The target is an ECF subfamily RNA polymerase sigma-70 factor from Clostridium gasigenes.

Target sequence: MNEKELIQGLKDGKEKYLYILIDHYGKLFHGIIKSVLCSSHEESFIDQCYNDVILTIWFNIKKYDENKGPFKNWLISLIRFKSIDFKRSCNKMYRNEVLSPNLEDSCNILSEIIKTEEKAELIKAIESLDEIDREVFKLRFLEESTIDDISSKLKISKSTVYTRISRGKIKLKNIIEGVTL

Starting binder sequence: SEEEFKELFEDYLDYLIEQPENALEEFGGAETLEELRAKAISFAEQFAPSFSPEFLKSLGEEKLEELFEAYEEAQ

Here is the predicted structure of the unmutated complex.
């Protein structure tokens, strides 16, 4: 897969190219995020930041202009910018860490989509996911289970739970709103 | 908000000023302060397209000068 095909597939909203991006650049993404989120209280949020970076790339890829610079440089800039944004949020939460569970309850893309009248559509979209993703989303968003509980119940790491949530949000948004997102 | 975005952008520039080799990766090819400013503002516009052009052009005034000095020393 050459770089032009990857970029065009991402711009076309074709989900398989997001997985190809992760396979090719995932180590670079983690390296940059770790260099920004380097404090001990930030370490536990590296995977969440990684997932937010993936979403940010997905929703901003159409803004990439090859005339303004190489794709790798655009990725690096975007990741650093997003990591700094995430670091600011982590530092606010660390200073106000009276309620650790509130971080697990914080809003995400799915929460912004969910309205009372749209619950049936979300449930149908969740049912179309593969078995593991379906169970993760049912536990997280329908039963309001914590990440720790999901990890224990499904016998998968917290990192895997976060990764499945992030990737599943992309799938669900595509199902609900079509290919454009 | 515009104020929150300005603070984020300035923190980003502070990060680059502290590690100017990263600025070479991201904004390489700029030979003048105005070229560097244009590249940085164009990058910021991608993440805040709803903000006014006047706000976007005002981003990073003094810090972009500081970044340019650090950027030149790193070349």
């Amino acid at each position: 897969m050459n770089e032009k095909e990857l970029i065009q597939g991402l711009k076309d909203g074709k989900e398989k190219y997001l997985y190809i991006l992760i396979d090719h650049y995932g180590k670079l993404f983690h390296g940059i995020i770790k260099s920004v989120l380097c404090s001990s209280h930030e370490e536990s949020f590296i995977d969440q930041c990684y997932n937010d970076v993936i979403l940010t790339i997905w929703f901003n890829i159409k803004k990439y202009d090859e005339n303004k610079g190489p794709f790798k440089n655009w990725l690096i800039s975007l990741i650093r910018f997003k990591s700094i944004d995430f670091k600011r949020s982590c530092n606010k939460m660390y200073r106000n860490e009276v309620l650790s569970p509130n971080l697990e309850d914080s809003c995400n893309i799915l929460s912004e989509i969910i309205k009372t009248e749209e619950k049936a559509e979300l449930i149908k979209a969740i049912e179309s996911l593969d078995e593991i993703d379906r169970e993760v989303f049912k536990l997280r968003f329908l039963e309001e289970s914590t990440i720790d509980d999901i990890s224990s119940k499904l016998k998968i790491s917290k990192s895997t739970v976060y990764t499945r949530i992030s990737r599943g949000k992309i799938k669900l948004k595509n199902i609900i709103e079509g290919v454009t997102l | 908000s515009e104020e929150e975005f300005k603070e984020l952008f300035e923190d980003y520039l502070d990060y680059l000023i502290e590690q100017p080799e990263n600025a070479l990766e991201e904004f390489g090819g700029a030979e003048t302060l105005e070229e560097l400013r244009a590249k940085a503002i164009s990058f910021a516009e991608q993440f805040a397209p709803s903000f006014s052009p006047e706000f976007l052009k005002s981003l990073g005034e003094e810090k972009l000068e500081e970044l340019f000095e650090a950027y030149e020393e790193a070349q």

Nothing here is measured: the structures are computed, and each substitution is judged by how the predicted interface scores.

## Variant 1: E26D

E26D, in the binder's second helix, is predicted to strengthen binding. Glu26 packs against the target's Ile76, Ser77 and Arg80 and forms a salt bridge with Arg80. Aspartate keeps all but the Ile76 contact, while binder Tyr15 loses its hydrogen bond to target Ser35. The shorter acid may hold the salt bridge with less flexibility. This variant becomes the baseline.

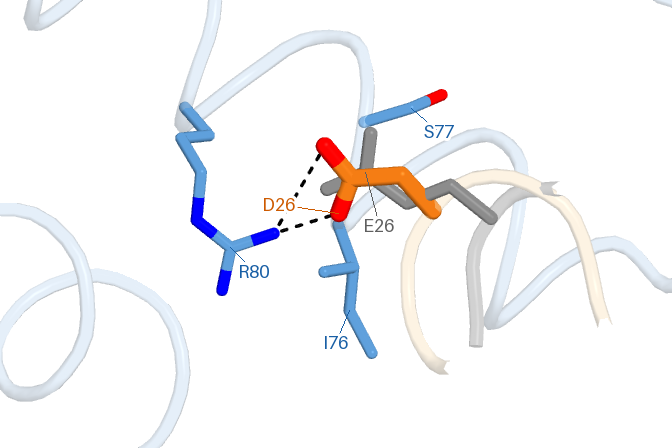
E26D beside target Ile76, Ser77 and Arg80, with the old side chain gray, the new one orange and the target's residues blue. The close-ups each come from a single predicted structure, whose polar contacts are dashed; the discussion ignores those that don't recur across predictions.

## Variant 2: F43M

With F43M in the third helix, computed binding is essentially unchanged. Phe43 rests on target Ser77, Leu78 and Phe81, and methionine retains Ser77 and Phe81. Binder Phe47 picks up Ser77 and Tyr15 regains its bond to target Ser35, perhaps offsetting the loss. The baseline keeps Phe43.

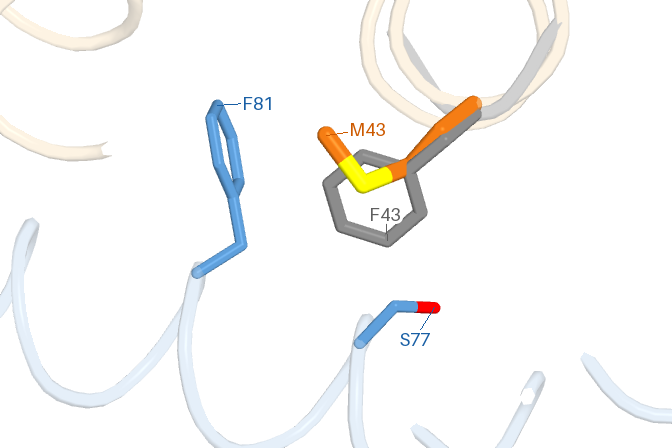
F43M near target Ser77 and Phe81, with the old binder overlaid on the new pose.

## Variant 3: Y12N

Computed binding goes down sharply with Y12N, in the first helix. Tyr12 lies against target Arg80, Phe81 and Ile84, whereas the variant cannot be placed reliably on the target. A small polar amide probably cannot cover this largely nonpolar surface as the ring does. Tyr12 stays.

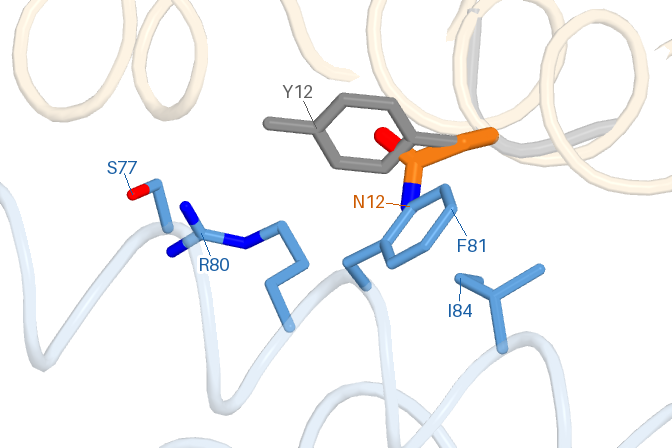
Y12N near target Ser77, Arg80, Phe81 and Ile84, with the variant overlaid on the earlier pose.

## Variant 4: F43Y

F43Y is inferior to the baseline by the score. Of the third-helix phenylalanine's partners, target Ser77, Leu78 and Phe81, tyrosine keeps only Ser77. The added hydroxyl seems a poor fit for a hydrophobic site that tolerates methionine, and a new salt bridge from binder Glu45 to target Lys68 does not compensate. The substitution is dropped.

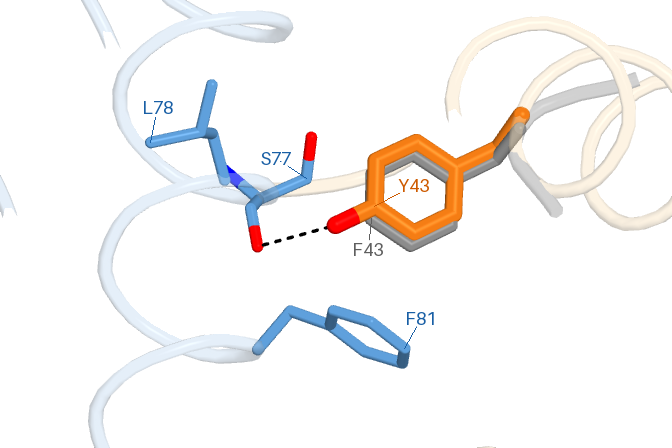
F43Y beside target Ser77, Leu78 and Phe81.

## Variant 5: L8I and E25L

Together, L8I in the first helix and E25L in the second are predicted to weaken binding greatly. Leu8 packs against target Phe81, Ile84, Asp85 and Arg88. Glu25 touches target Ile76, pairs with Arg80 and has a backbone hydrogen bond to Asn73. The variant has no dependable binding geometry. Isoleucine's branching may disturb the packing, and leucine removes a charge, but the two effects cannot be separated. Neither is kept.

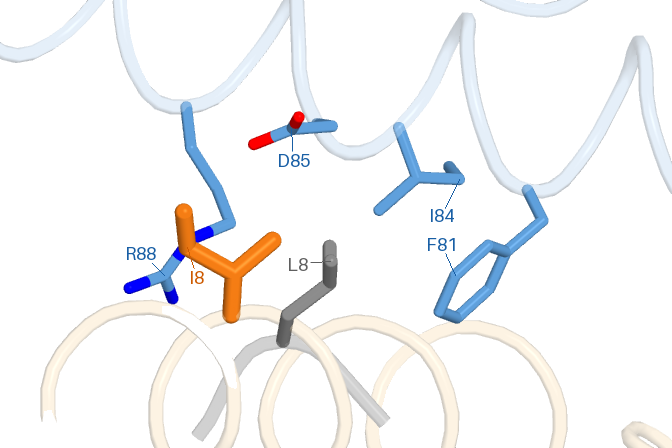
L8I near target Phe81, Ile84, Asp85 and Arg88, with the variant overlaid on the earlier pose.

## Variant 6: D11K and Y12M

D11K and Y12M, neighbors in the first helix, make a far inferior design by the score. Asp11 forms a salt bridge with target Arg88, and Tyr12 covers target Arg80, Phe81 and Ile84. After the change, the model cannot settle on a complex. Lysine could repel Arg88 and methionine lacks the broad ring, so either might be responsible. The baseline stands.

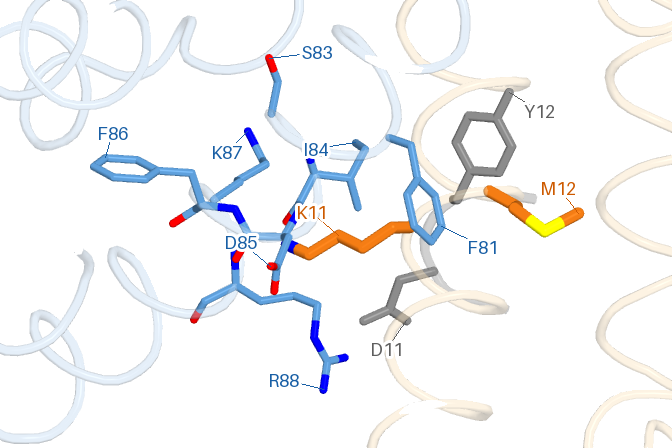
D11K and Y12M near target Phe81, Ile84 and Arg88, with the variant overlaid on the earlier pose.

## Variant 7: F9A and D26G

Combining F9A in the first helix with D26G in the second sends computed binding steeply down. Phe9 touches target Phe81, and Asp26 supplies a salt bridge to target Arg80. The variant's placement is too uncertain to read contacts from. It gives up both an aromatic ring and a charge, and glycine may also loosen the helix, so the cause is ambiguous. Both are discarded.

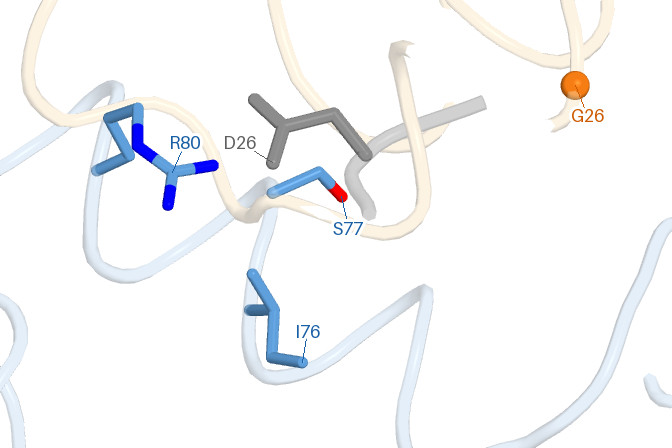
D26G near target Ile76, Ser77 and Arg80, with the variant overlaid on the earlier pose.

## Variant 8: Y12F and F43M

Y12F with F43M is predicted to weaken binding severely. The original rings, on the first and third helices, both meet target Phe81, and the variant yields no trustworthy pose. Since F43M alone is neutral, suspicion falls on Y12F or on the combination. Tyr12's hydroxyl may matter, but its packing contacts do not explain why. The pair is not carried forward.

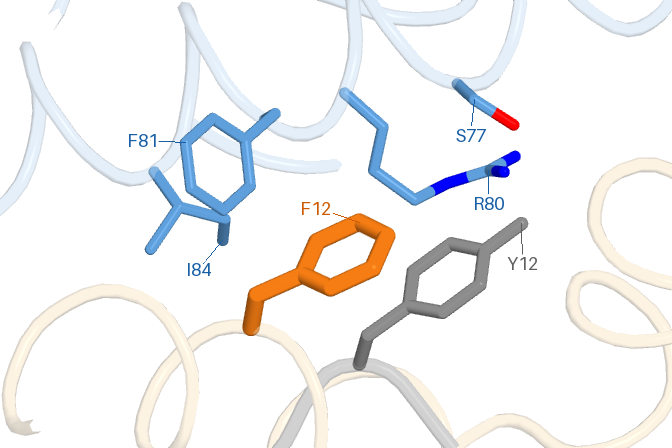
Y12F beside target Ser77, Arg80, Phe81 and Ile84.

## Variant 9: L8N

Under L8N, in the first helix, computed binding goes down. Asparagine hydrogen-bonds to target Asp85 and Arg88 but gives up leucine's packing, including that on Phe81 and Ile84. Binder Asp11 also stops packing against Arg88. Nonpolar coverage appears to be worth more here than the new polar bonds, and Leu8 remains.

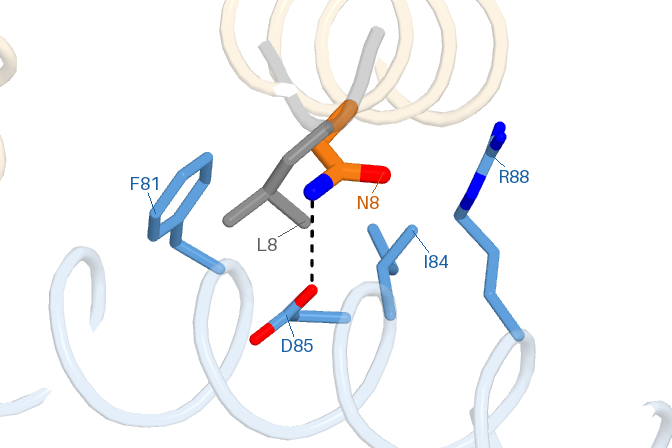
L8N beside target Phe81, Ile84, Asp85 and Arg88.

## Variant 10: Q19N and Q46M

Q19N, in the loop after the first helix, and Q46M, in the third helix, together give a design superior by the score. Gln19 has no consistent partner, whereas Asn19 hydrogen-bonds to target Lys169. Met46 keeps the backbone bond to target Lys63 and trades glutamine's hydrogen bond with Trp74 for packing on both residues, which suits its flexible nonpolar side chain.

A second target patch also comes into play. Binder Asp14 hydrogen-bonds to Tyr162, Ile17 packs against that ring, and Glu18 forms a salt bridge with target Arg140. The broader interface may explain the gain, though neither substitution can be credited alone. Both enter the baseline.

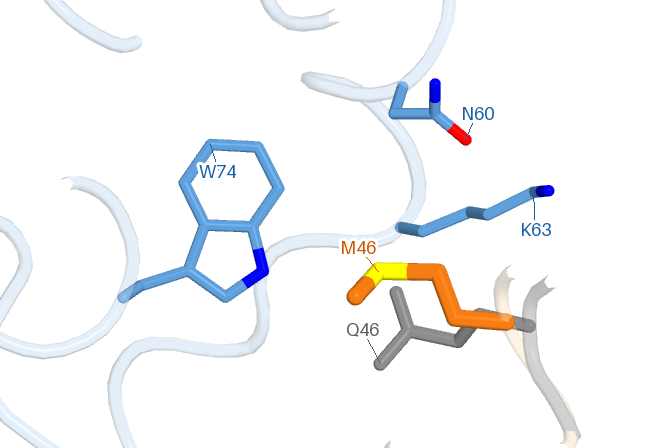
Q46M near target Asn60, Lys63 and Trp74, with the old binder overlaid on the new pose.

## Variant 11: D11P

D11P is predicted to weaken binding markedly. Proline still touches target Arg88 but cannot form Asp11's salt bridge. Binder Glu7 loses its own bridge to Arg88, and Leu8 comes off target Ile84 and Arg88. Proline probably distorts the first helix as well as removing a charge, and a few new polar contacts, including a bridge from binder Glu45 to target Lys68, do not make up for it. Asp11 is retained.

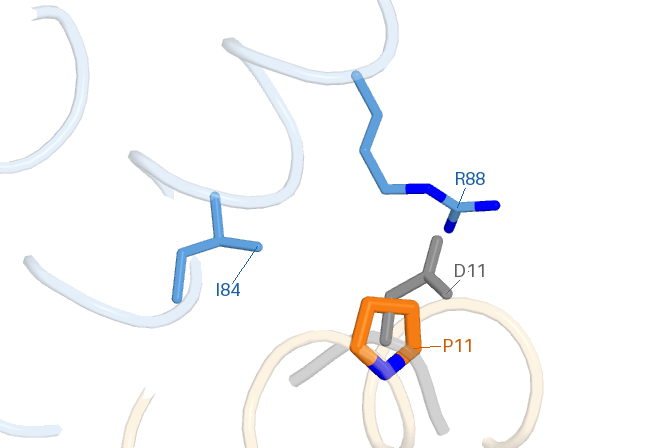
D11P beside target Ile84 and Arg88.

## Variant 12: F5V

Early in the first helix, F5V brings computed binding down by a wide margin. Phe5 packs against target Phe81, while valine makes no lasting contact with the target. It is probably too short to complete the hydrophobic cluster around that ring. The baseline keeps Phe5.

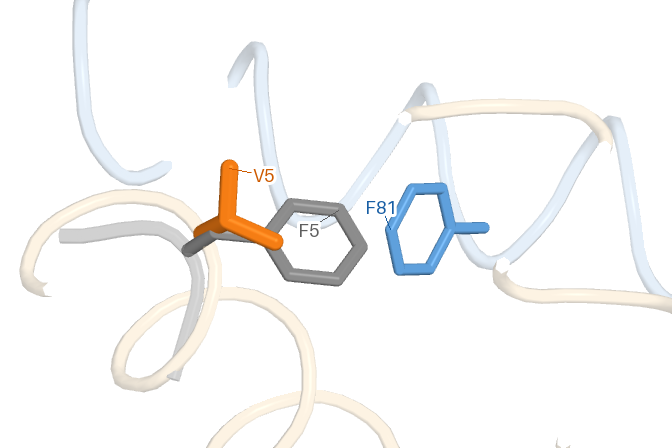
F5V beside target Phe81.

## Variant 13: E25D

E25D, in the second helix, leaves the score about level. Aspartate preserves the backbone hydrogen bond to target Asn73 and loses the packing on Ile76, while binder Glu66 gains a contact with target Ser159. The Ile76 contact seems to contribute little. With no clear gain, Glu25 stays.

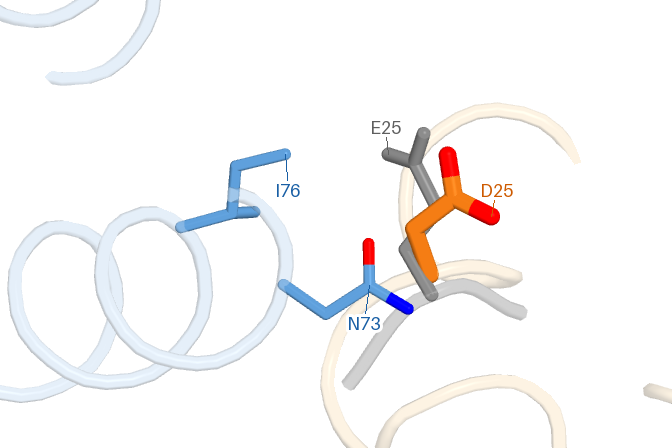
E25D beside target Asn73 and Ile76.

## Variant 14: E66F

Computed binding goes up with E66F, in the fifth helix. Glu66 packs only against target Tyr162, and phenylalanine extends that contact to Lys158 and Ser159. An aromatic ring is plausibly a better match than a carboxylate for the tyrosine ring and the lysine's hydrocarbon stem. This variant is the new baseline.

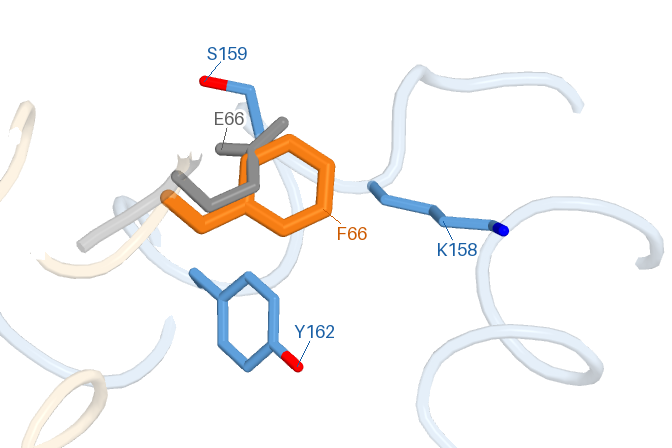
E66F beside target Lys158, Ser159 and Tyr162.

## Variant 15: K63M

K63M, in the binder's fifth helix, is far inferior by the score. Binder Lys63 hydrogen-bonds to target Tyr162, whereas methionine finds no stable partner and the binder shifts. Binder Asp14 also loses its bond to Tyr162, and Glu18 loses target Arg140 and Ile165. The lysine's amine may help hold this whole patch in register, so it is kept.

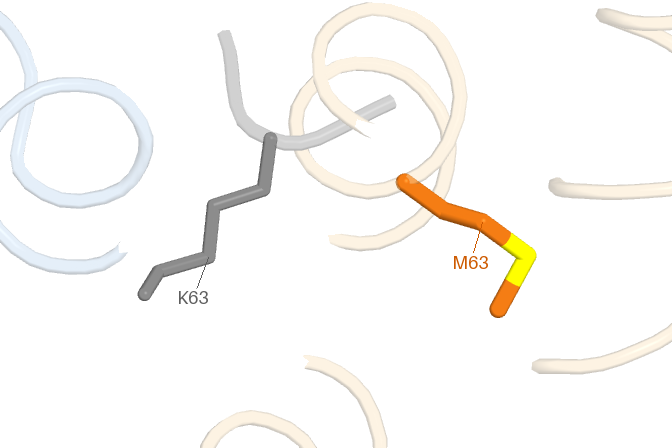
K63M with the old binder overlaid on the new pose and no target residue close enough to be drawn.

## The resulting design

The best design is variant 14, which carries Q19N, E26D, Q46M and E66F. Its interface is modelled with confidence, and its predicted binding is far stronger than that of the starting binder.

Final sequence: SEEEFKELFEDYLDYLIENPENALEDFGGAETLEELRAKAISFAEMFAPSFSPEFLKSLGEEKLEFLFEAYEEAQ

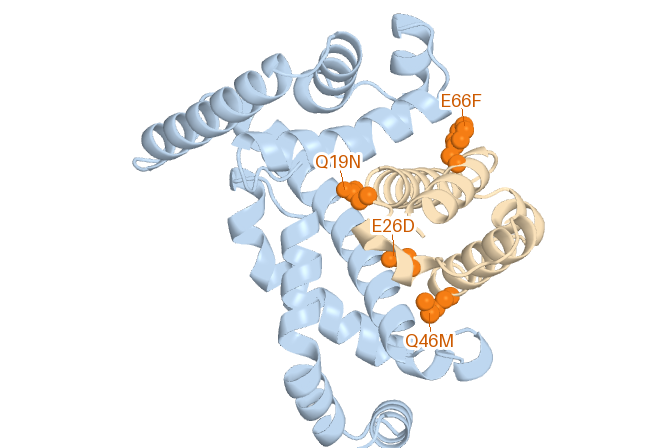
The final complex, with the target pale blue, the binder pale orange and the side chains that differ from the start as orange spheres.

## What the predictions favor

The predictions favor a hydrophobic cluster around target Phe81, built from binder Phe5, Leu8, Tyr12, Phe43 and Phe47. Position 5 prefers a large ring to valine, and position 8 prefers leucine to a polar amide. Position 43 accepts phenylalanine or methionine but fares worse with tyrosine. Every variant replacing Tyr12 does much worse, although only asparagine is tested alone.

Around this cluster, the favored designs set acids against the target's arginines: binder Glu7 and Asp11 at Arg88, and a short Asp26 at Arg80. Either acid serves at position 25. Binder Met46 against target Trp74 and Asn19 at target Lys169 are favored as a pair.

The second patch, around target Tyr162, favors an aromatic ring at binder position 66 and a hydrogen-bonding lysine at 63, with binder Asp14 and Glu18 facing target Arg140. The changes to avoid are small or polar side chains in the Phe81 cluster, proline within the first helix, and a nonpolar replacement for binder Lys63.